Substitutions in a minibinder against a Cytophagales redoxin

Target, redoxin from Cytophagales (possibly one domain of it): MRNIYILIFMVSFGFIAKSQSVEKITIDELENLMDQESNKVLIFNFWATWCKPCIKEIPAFEELNEDGMVSVHLVSIDFKNQFEKRVVPFVEDRNLNSRVFFLAEENPNNWMPRISNEWSGAIPATLFIYKEKKYFEEKEFTLDELNEYINKIRN

Starting binder: MKVVVEREESKIKDEDASDVLNGVSDNLPDFSVNIPFKGNYPFIQVYPDEEASLSEIEEAKEFVKDLLDSKISSDDYKIYLEDDDDDN

Predicted starting complex, target first:
């Protein structure tokens, strides 16, 4: 008499959620995005994975982007060696609605003034563009502050 | 008061700077980091989120120093405390 035990090995397929990609861009490509024709307020928010106030404000920019009156671009300035180790995993762990970019530049003195001459290099920092006018703020925003700022820019 | 690490003419590479920024962000929940520039020369700044004692700030400085010393010689970088009164 032979006892045959069929061991049913349940293979648990972990559901792999589709991750949001991070687009690498140069400063020239970023300037092309800044120069696009749009009826919206174009927003370029500069952040890094090590920047707690940057991360804290991201949900406010995401909510603002849902209304369709703005176009939000989240631009990481993490160092190049951190793209694969930190930027990609950070974005993959989130369901962001905005396009996410990694600024693949090494010489900040060559590109930061092209965003704003007033920029100290500190983050969070946000560039707003409406009807060819540029506004730059070096601060953490709440949603209420963002709504008020956008309202001011459009009027 | 903040901890400052100068990078100009130091042997701190982007990988070493990343270790400081990420090390503080991951391990010192009461502190924040930033990388402002003065001309061509980025600084690493580490500062408390709220008012902190000198003892707490010195502990943050020692944490940063230990990170850097594990990678490069202490003779090859500058770390110091800076008073907030002159900032802006």
């Amino acid at each position: 008499m032979r006892n045959i035990y069929i061991l049913i090995f349940m293979v648990s397929f972990g559901f792999i959620a589709k991750s949001q990609s991070v687009e690498k861009i140069t400063i020239d490509e970023l300037e092309n995005l800044m120069d696009q024709e749009s009826n919206k307020v174009l927003i370029f928010n500069f952040w890094a994975t090590w920047c707690k106030p940057c991360i804290k404000e991201i949900p406010a920019f995401e909510e603002l982007n849902e209304d369709g009156m703005v176009s939000v671009h989240l631009v990481s300035i993490d160092f190049k060696n951190q793209f694969e180790k930190r930027v990609v995993p950070f974005v993959e762990d989130r369901n962001l609605n905005s396009r996410v970019f990694f600024l693949a530049e090494e010489n900040p003195n060559n590109w930061m003034p092209r965003i704003s001459n007033e920029w100290s290099g500190a983050i969070p920092a946000t560039l707003f563009i409406y009807k060819e006018k540029k506004y730059f703020e070096e601060k953490e925003f709440t949603l209420d502050e963002l709504n008020e700022y956008i309202n001011k820019i459009r009027n | 008061m903040k901890v400052v690490v100068e990078r100009e003419e130091s042997k701190i590479k982007d990988e070493d700077a990343s270790d400081v920024l990420n090390g503080v962000s991951d391990n010192l929940p009461d502190f924040s980091v930033n990388i402002p520039f003065k001309g061509n020369y980025p600084f690493i700044q580490v500062y408390p989120d709220e008012e902190a004692s000198l003892s707490e700030i010195e502990e943050a400085k020692e944490f940063v120093k230990d990170l850097l010393d594990s990678k490069i010689s202490s003779d090859d970088y500058k770390i110091y405390l800076e008073d907030d009164d002159d900032d802006n």

All structures and effects on binding described here came from computational prediction, and none was measured in a laboratory.

1. With E15S+F37L in place, the binder was predicted to fall far short of the reference, initially the starting design. Binder F37 had rested against target P108 and M112, with a backbone hydrogen bond to S120. Leucine kept that packing but bonded to G121, and binder N34 lost its hold on target A122 and I123. The smaller side chain may have reseated the loop. Position 15 only grazed target N81 in either form.

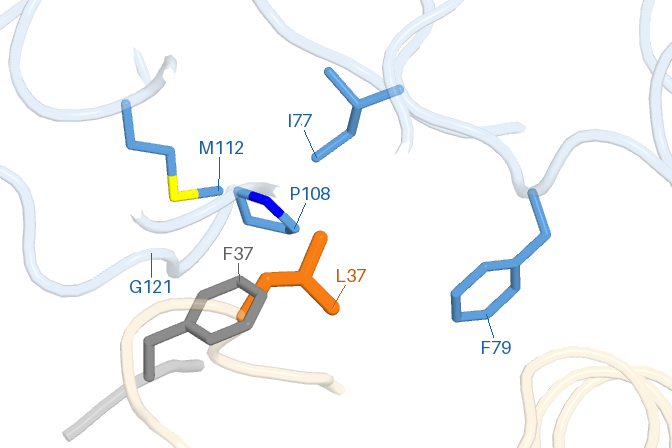
F37L near target P108, M112 and G121, with the old binder overlaid on the new pose (old side chain gray, new orange, target residues blue). The close-ups each come from a single predicted structure, whose polar contacts are dashed; the text follows the consensus of the predictions, so the two can differ.

2. Introducing L28H+F37V sharply decreased predicted affinity. The candidate could not be placed reliably on the target, so its contacts were unknown. Binder L28 had only brushed target K52, making the loss of the F37 ring the likelier cause: valine has much less nonpolar surface to offer target P108 and M112.

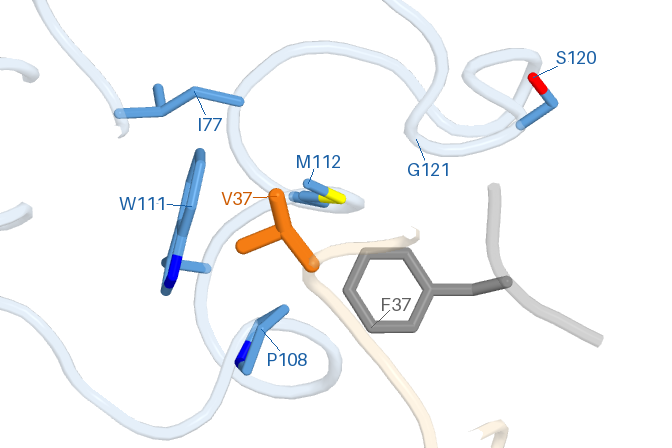
F37V overlaid on the reference pose near target P108, W111, M112 and S120.

3. Carrying S25M+N34I, the binder was expected to bind far worse than the reference. Binder M25 reached beyond target W50 to T49 and R86. However, I34 lost the asparagine's packing on target A122 and its hydrogen bond to the I123 backbone, which a hydrocarbon side chain cannot make. Binder V33 and I35 also came off W50, suggesting that the strand had lost an anchor.

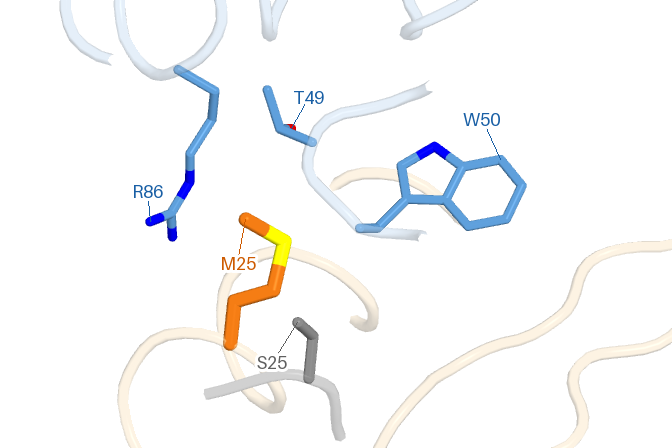
S25M beside target T49, W50 and R86.

4. With E15D+S25N+F37L in place, the binder appeared in the prediction to underperform the reference by a wide margin. No dependable binding arrangement emerged. Binder S25 had lain against target W50, and F37 against P108 and M112. The recurrence of F37L cast suspicion on removing the ring, although the other substitutions could have contributed.

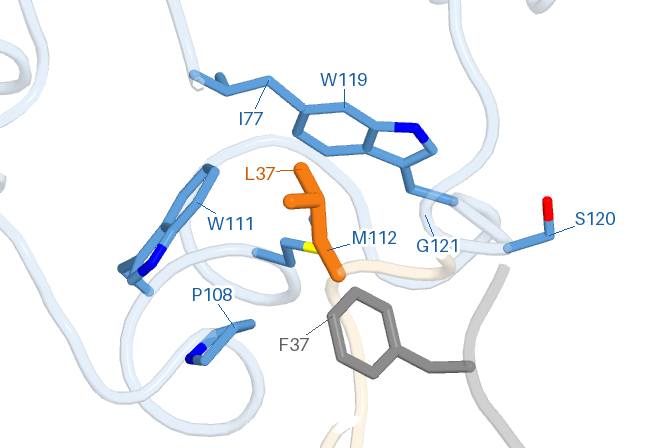
F37L overlaid on the reference pose near target P108, M112, W119 and S120.

5. Introducing E9M+N22H+I35N increased predicted affinity, and this candidate became the reference. Binder N22 had hydrogen-bonded to target Q82 and R86. Histidine bonded to T49 instead and packed against W50, Q82 and R86, plausibly because a flat, polar ring suits a pocket with both aromatic and polar walls. Binder M9 just reached target P108, N35 stayed on W50, and P36 gained packing on A122. The benefit could not be assigned to one substitution.

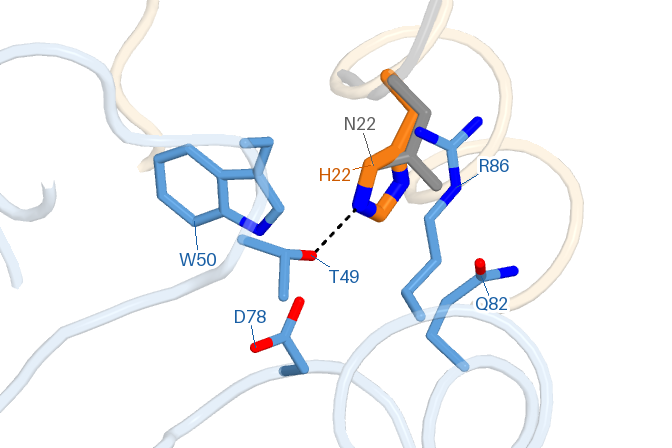
N22H among target T49, W50, Q82 and R86.

6. Carrying D14I+F37D, the binder was predicted to bind much more weakly than the reference, and its position on the target was unresolved. Binder D14 had packed on target F79, and F37 on P108, N109 and M112. Burying a carboxylate against that largely nonpolar patch would probably be costly.

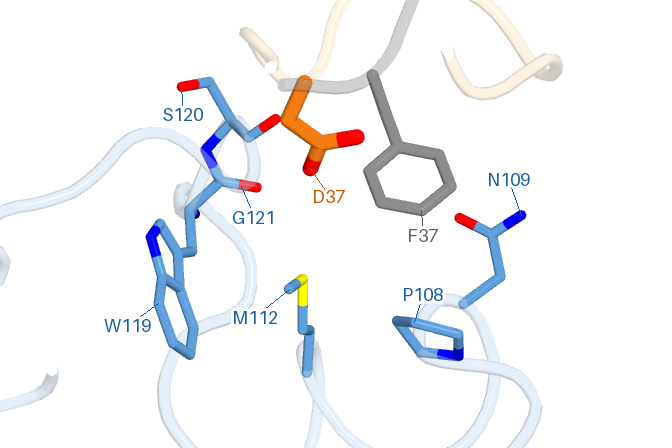
F37D overlaid on the reference pose near target P108, N109, M112 and S120.

7. With L21T+H22L+N35Q in place, the binder was predicted to underperform the reference. Binder T21 and L22 kept their packing and added target F79, while Q35 moved from W50 to F79. The hydrogen bond from position 22 to target T49 disappeared, binder S18 let go of Q82, and D14 left F79. The new contacts apparently did not compensate for a looser fit along the helix.

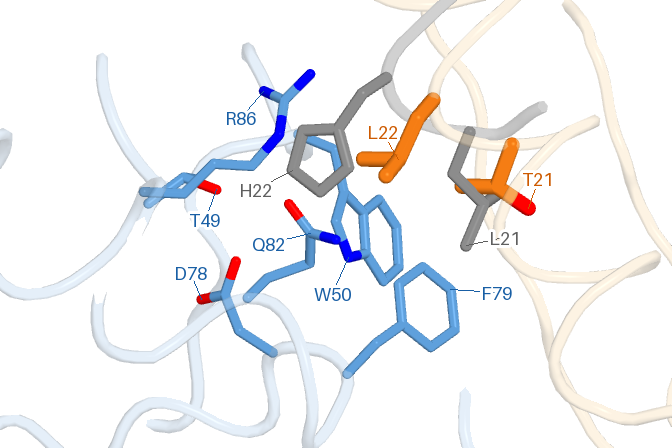
H22L and L21T near target T49, W50, F79, Q82 and R86.

8. Introducing A17V+L28F left predicted affinity about unchanged, and neither substitution was kept. Binder V17 lay against target F79 as alanine had, so the extra methyl groups seemed to fit without obvious benefit. Position 28 went from brushing target K52 to having no consistent partner, leaving the new ring unused at the interface.

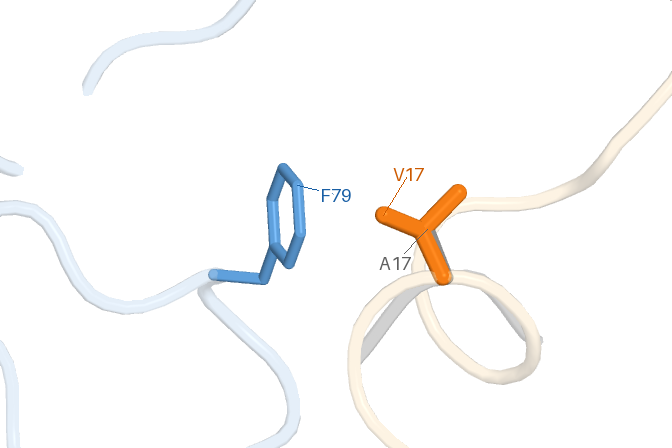
A17V beside target F79.

9. Carrying P29L+D49P, the binder was expected to bind worse than the reference. Binder L29 preserved the backbone hydrogen bond to target K52, but proline could not replace the salt bridge from binder D49 to that lysine. New backbone bonds formed around K52, while binder F37 and N40 lost contact with target N109. The missing charge pair was a plausible cause, as was altered loop shape from removing and adding proline.

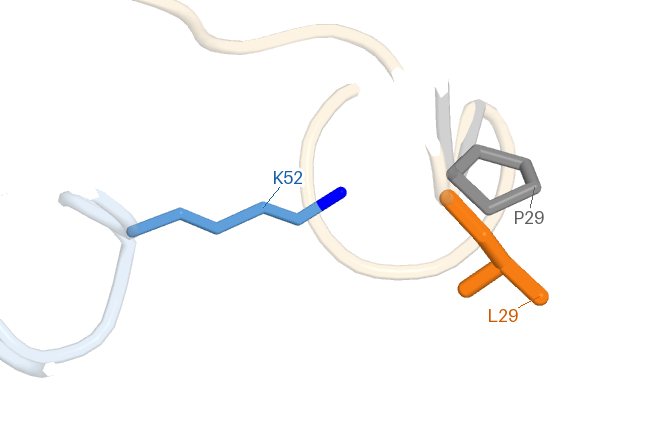
P29L beside target K52.

10. With N34V+G39W+N40Q in place, the modelled binder fell well below the reference. Binder V34 lost the hydrogen bond to the target I123 backbone and only skimmed W50 and A122, and P36 came off A122. Binder W39 hardly reached target N109 despite its size, and Q40 lost the backbone bond to it. As in candidate 3, a branched nonpolar residue seemed a poor replacement for N34, though again it was not changed alone.

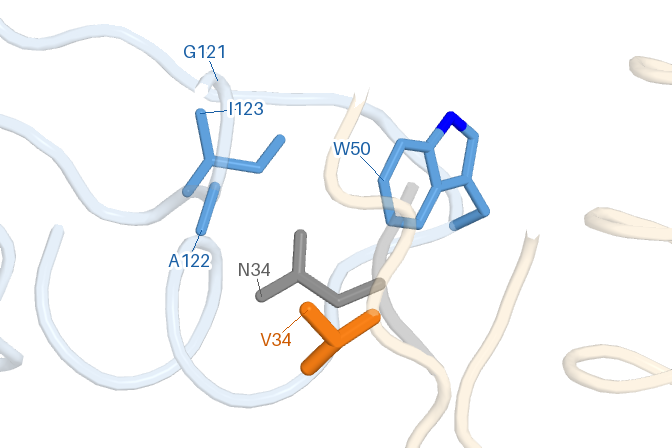
N34V near target W50, G121, A122 and I123.

11. Introducing S18N+D26E+S32D greatly decreased predicted affinity. The substituted positions gave little explanation: binder N18 retained the contacts with target F79 and Q82, E26 retained the salt bridge to R86, and D32 remained at the fringe of K52 and P53. Elsewhere, binder H22 came off target Q82, N40 lost its bond to N109, and D49 lost its salt bridge to K52. Even conservative substitutions may have disturbed the fit.

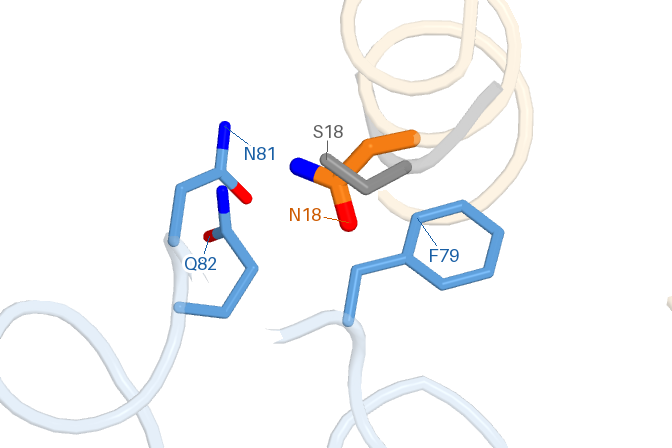
S18N beside target F79, N81 and Q82.

12. Carrying R7F+S32M+G39T, the binder was predicted to bind far worse than the reference. Binder M32 packed on target K52 and P53, and T39 on N109, where the old residues had made only glancing contact. Position 7 lost its faint contact with target F79. Meanwhile, binder F37 and N40 left target N109, and the salt bridge from binder D49 to target K52 broke. The added bulk may have displaced more useful interactions.

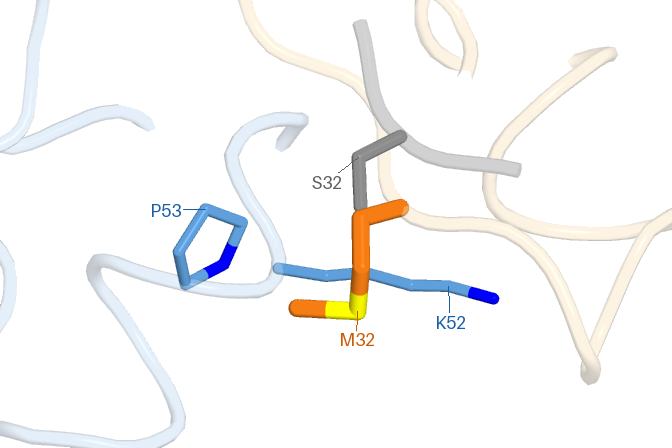
S32M beside target K52 and P53.

13. With A17V+P42W in place, the binder was predicted to outbind the reference, and it took over that role. Binder P42 had had no steady partner, whereas tryptophan spanned target F79 and P108, a good use of a broad ring between nonpolar surfaces. Binder V17 stayed on F79, and M9 settled against P108. Since A17V had shown no benefit in candidate 8, W42 was the likelier contributor, although it was never tried alone.

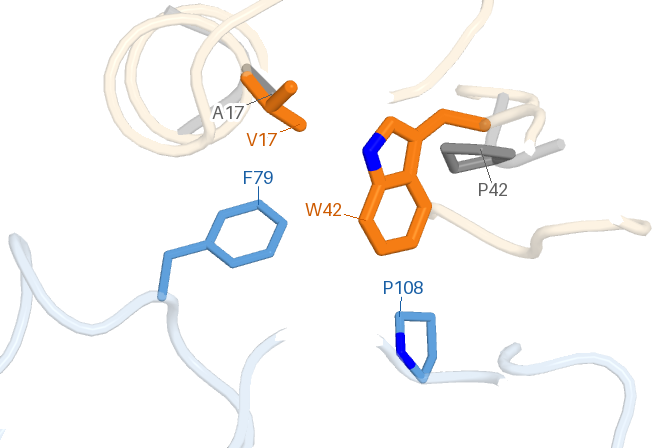
P42W and A17V beside target F79 and P108.

14. Introducing M9S+S18T+V33Y caused a large drop in predicted affinity, and the candidate had no trustworthy pose. Binder M9 had packed on target P108, S18 on F79 and Q82, and V33 on W50. Serine would offer less nonpolar surface, while threonine and tyrosine might crowd their sites, but these possibilities could not be separated.

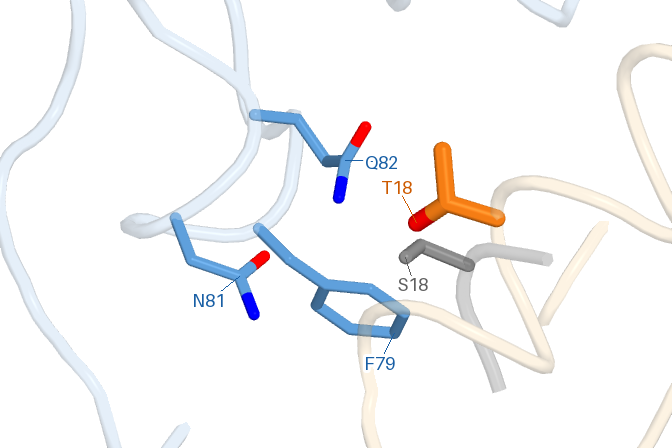
S18T near target F79, N81 and Q82.

15. Carrying D14I+E15P+L21F, the binder was expected to bind much worse than the reference. Binder I14 removed a negative charge near target E106 but lost the packing on F79, and P15 lost contact with N81. Binder F21 added target F79 to its W50 contact, while V17 came off F79. Proline may have distorted the helix, or the larger F21 may have pushed its neighbours away.

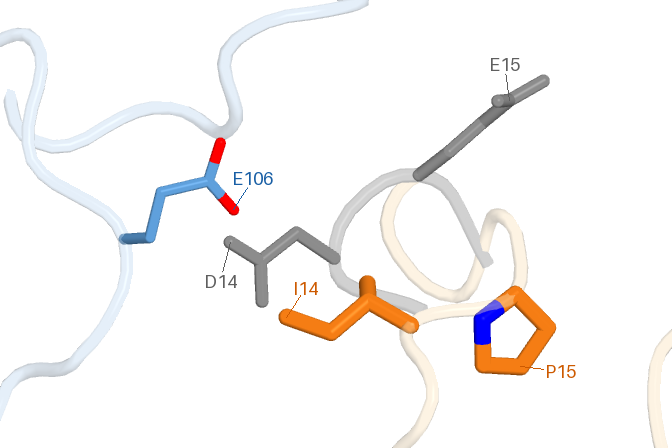
D14I and E15P near target E106, with the old binder overlaid on the new pose.

16. With S25H+D75N in place, the binder was predicted to roughly match the reference, which was retained. Binder H25 kept the packing on target W50 and added a hydrogen bond to its backbone, while position 75 stayed out of the interface. The new bond brought no evident gain, perhaps because it only replaced bonds to water.

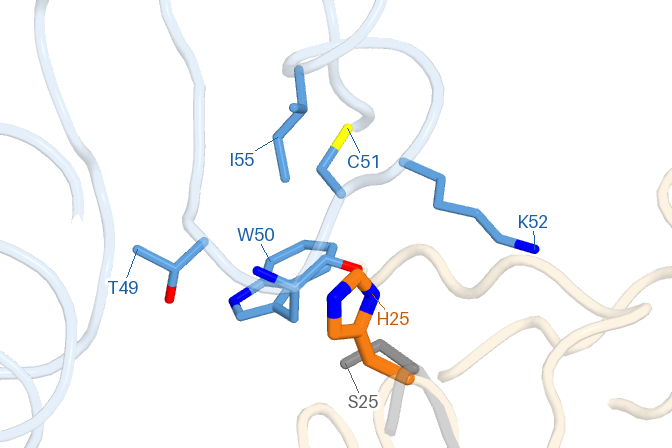
S25H near target T49, W50, C51 and K52.

17. Introducing E15I+S18G+S32F decreased predicted affinity. Binder I15 lost contact with target N81, and G18 gave up serine's hydrogen bond to Q82 and most of its packing there and on F79. Glycine also tends to destabilize helices. Binder F32 packed on target K52 and P53, but the salt bridge from binder D49 was lost, as with the other substitutions at 32. A new salt bridge from binder D19 to target K85 apparently did not make up the difference.

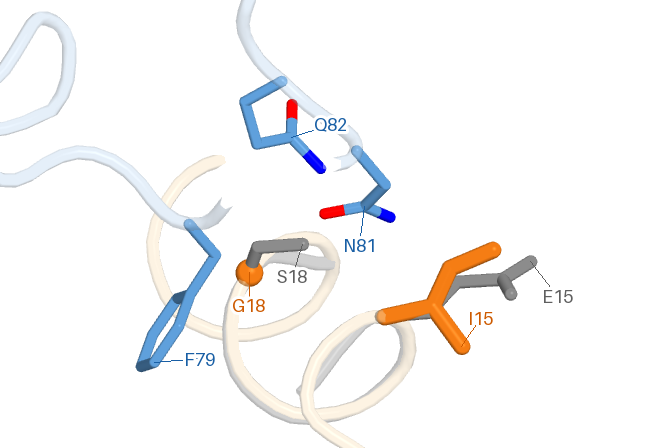
S18G and E15I near target F79, N81 and Q82.

18. Carrying H22F+N35L, the binder was predicted to bind about like the reference, and the substitutions were not adopted. Binder F22 packed on target T49, W50, Q82 and R86 without histidine's hydrogen bond, and L35 added F79 to its W50 contact. Ring packing may therefore have mattered more than that bond, unless L35 offset its loss.

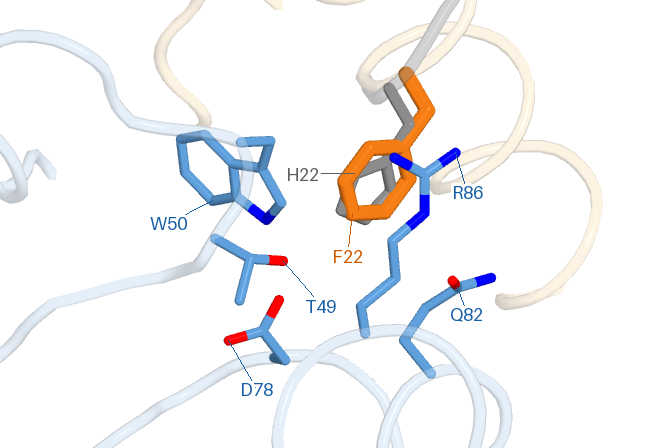
H22F among target T49, W50, Q82 and R86.

The best design was candidate 13, which carried E9M+A17V+N22H+I35N+P42W. It had a confidently modelled interface and was predicted to bind far better than the starting design.

Final binder: MKVVVEREMSKIKDEDVSDVLHGVSDNLPDFSVNNPFKGNYWFIQVYPDEEASLSEIEEAKEFVKDLLDSKISSDDYKIYLEDDDDDN

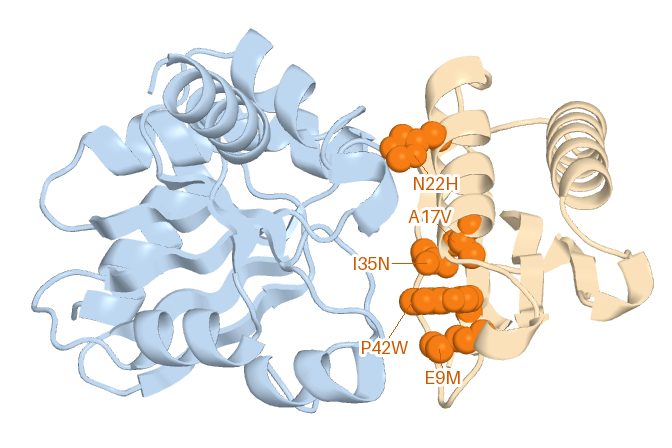
The final complex, with the target pale blue, the binder pale orange and side chains that differ from the start as orange spheres.

The predictions favored covering the target's nonpolar surfaces at W50, F79, P108 and M112. On the binder, this meant phenylalanine at 37 against P108 and M112, tryptophan at 42 across F79 and P108, and a ring at 22, either histidine or phenylalanine, between W50, Q82 and R86. Binder M9, V17, L21 and V33 supplied the surrounding aliphatic packing, and position 35 accepted asparagine or leucine.

The favored designs also kept their polar anchors: a small serine at binder 18 for target Q82, asparagine at 34 for the I123 backbone, and acidic residues at 26 and 49 for R86 and K52. The predictions argued against smaller or charged residues at binder 37, branched nonpolar residues at 34, larger residues at 32 and 39, and proline or glycine within the contacting helix. Because substitutions always came in groups, these preferences remained inferences, but added contacts generally did not help when established ones were lost.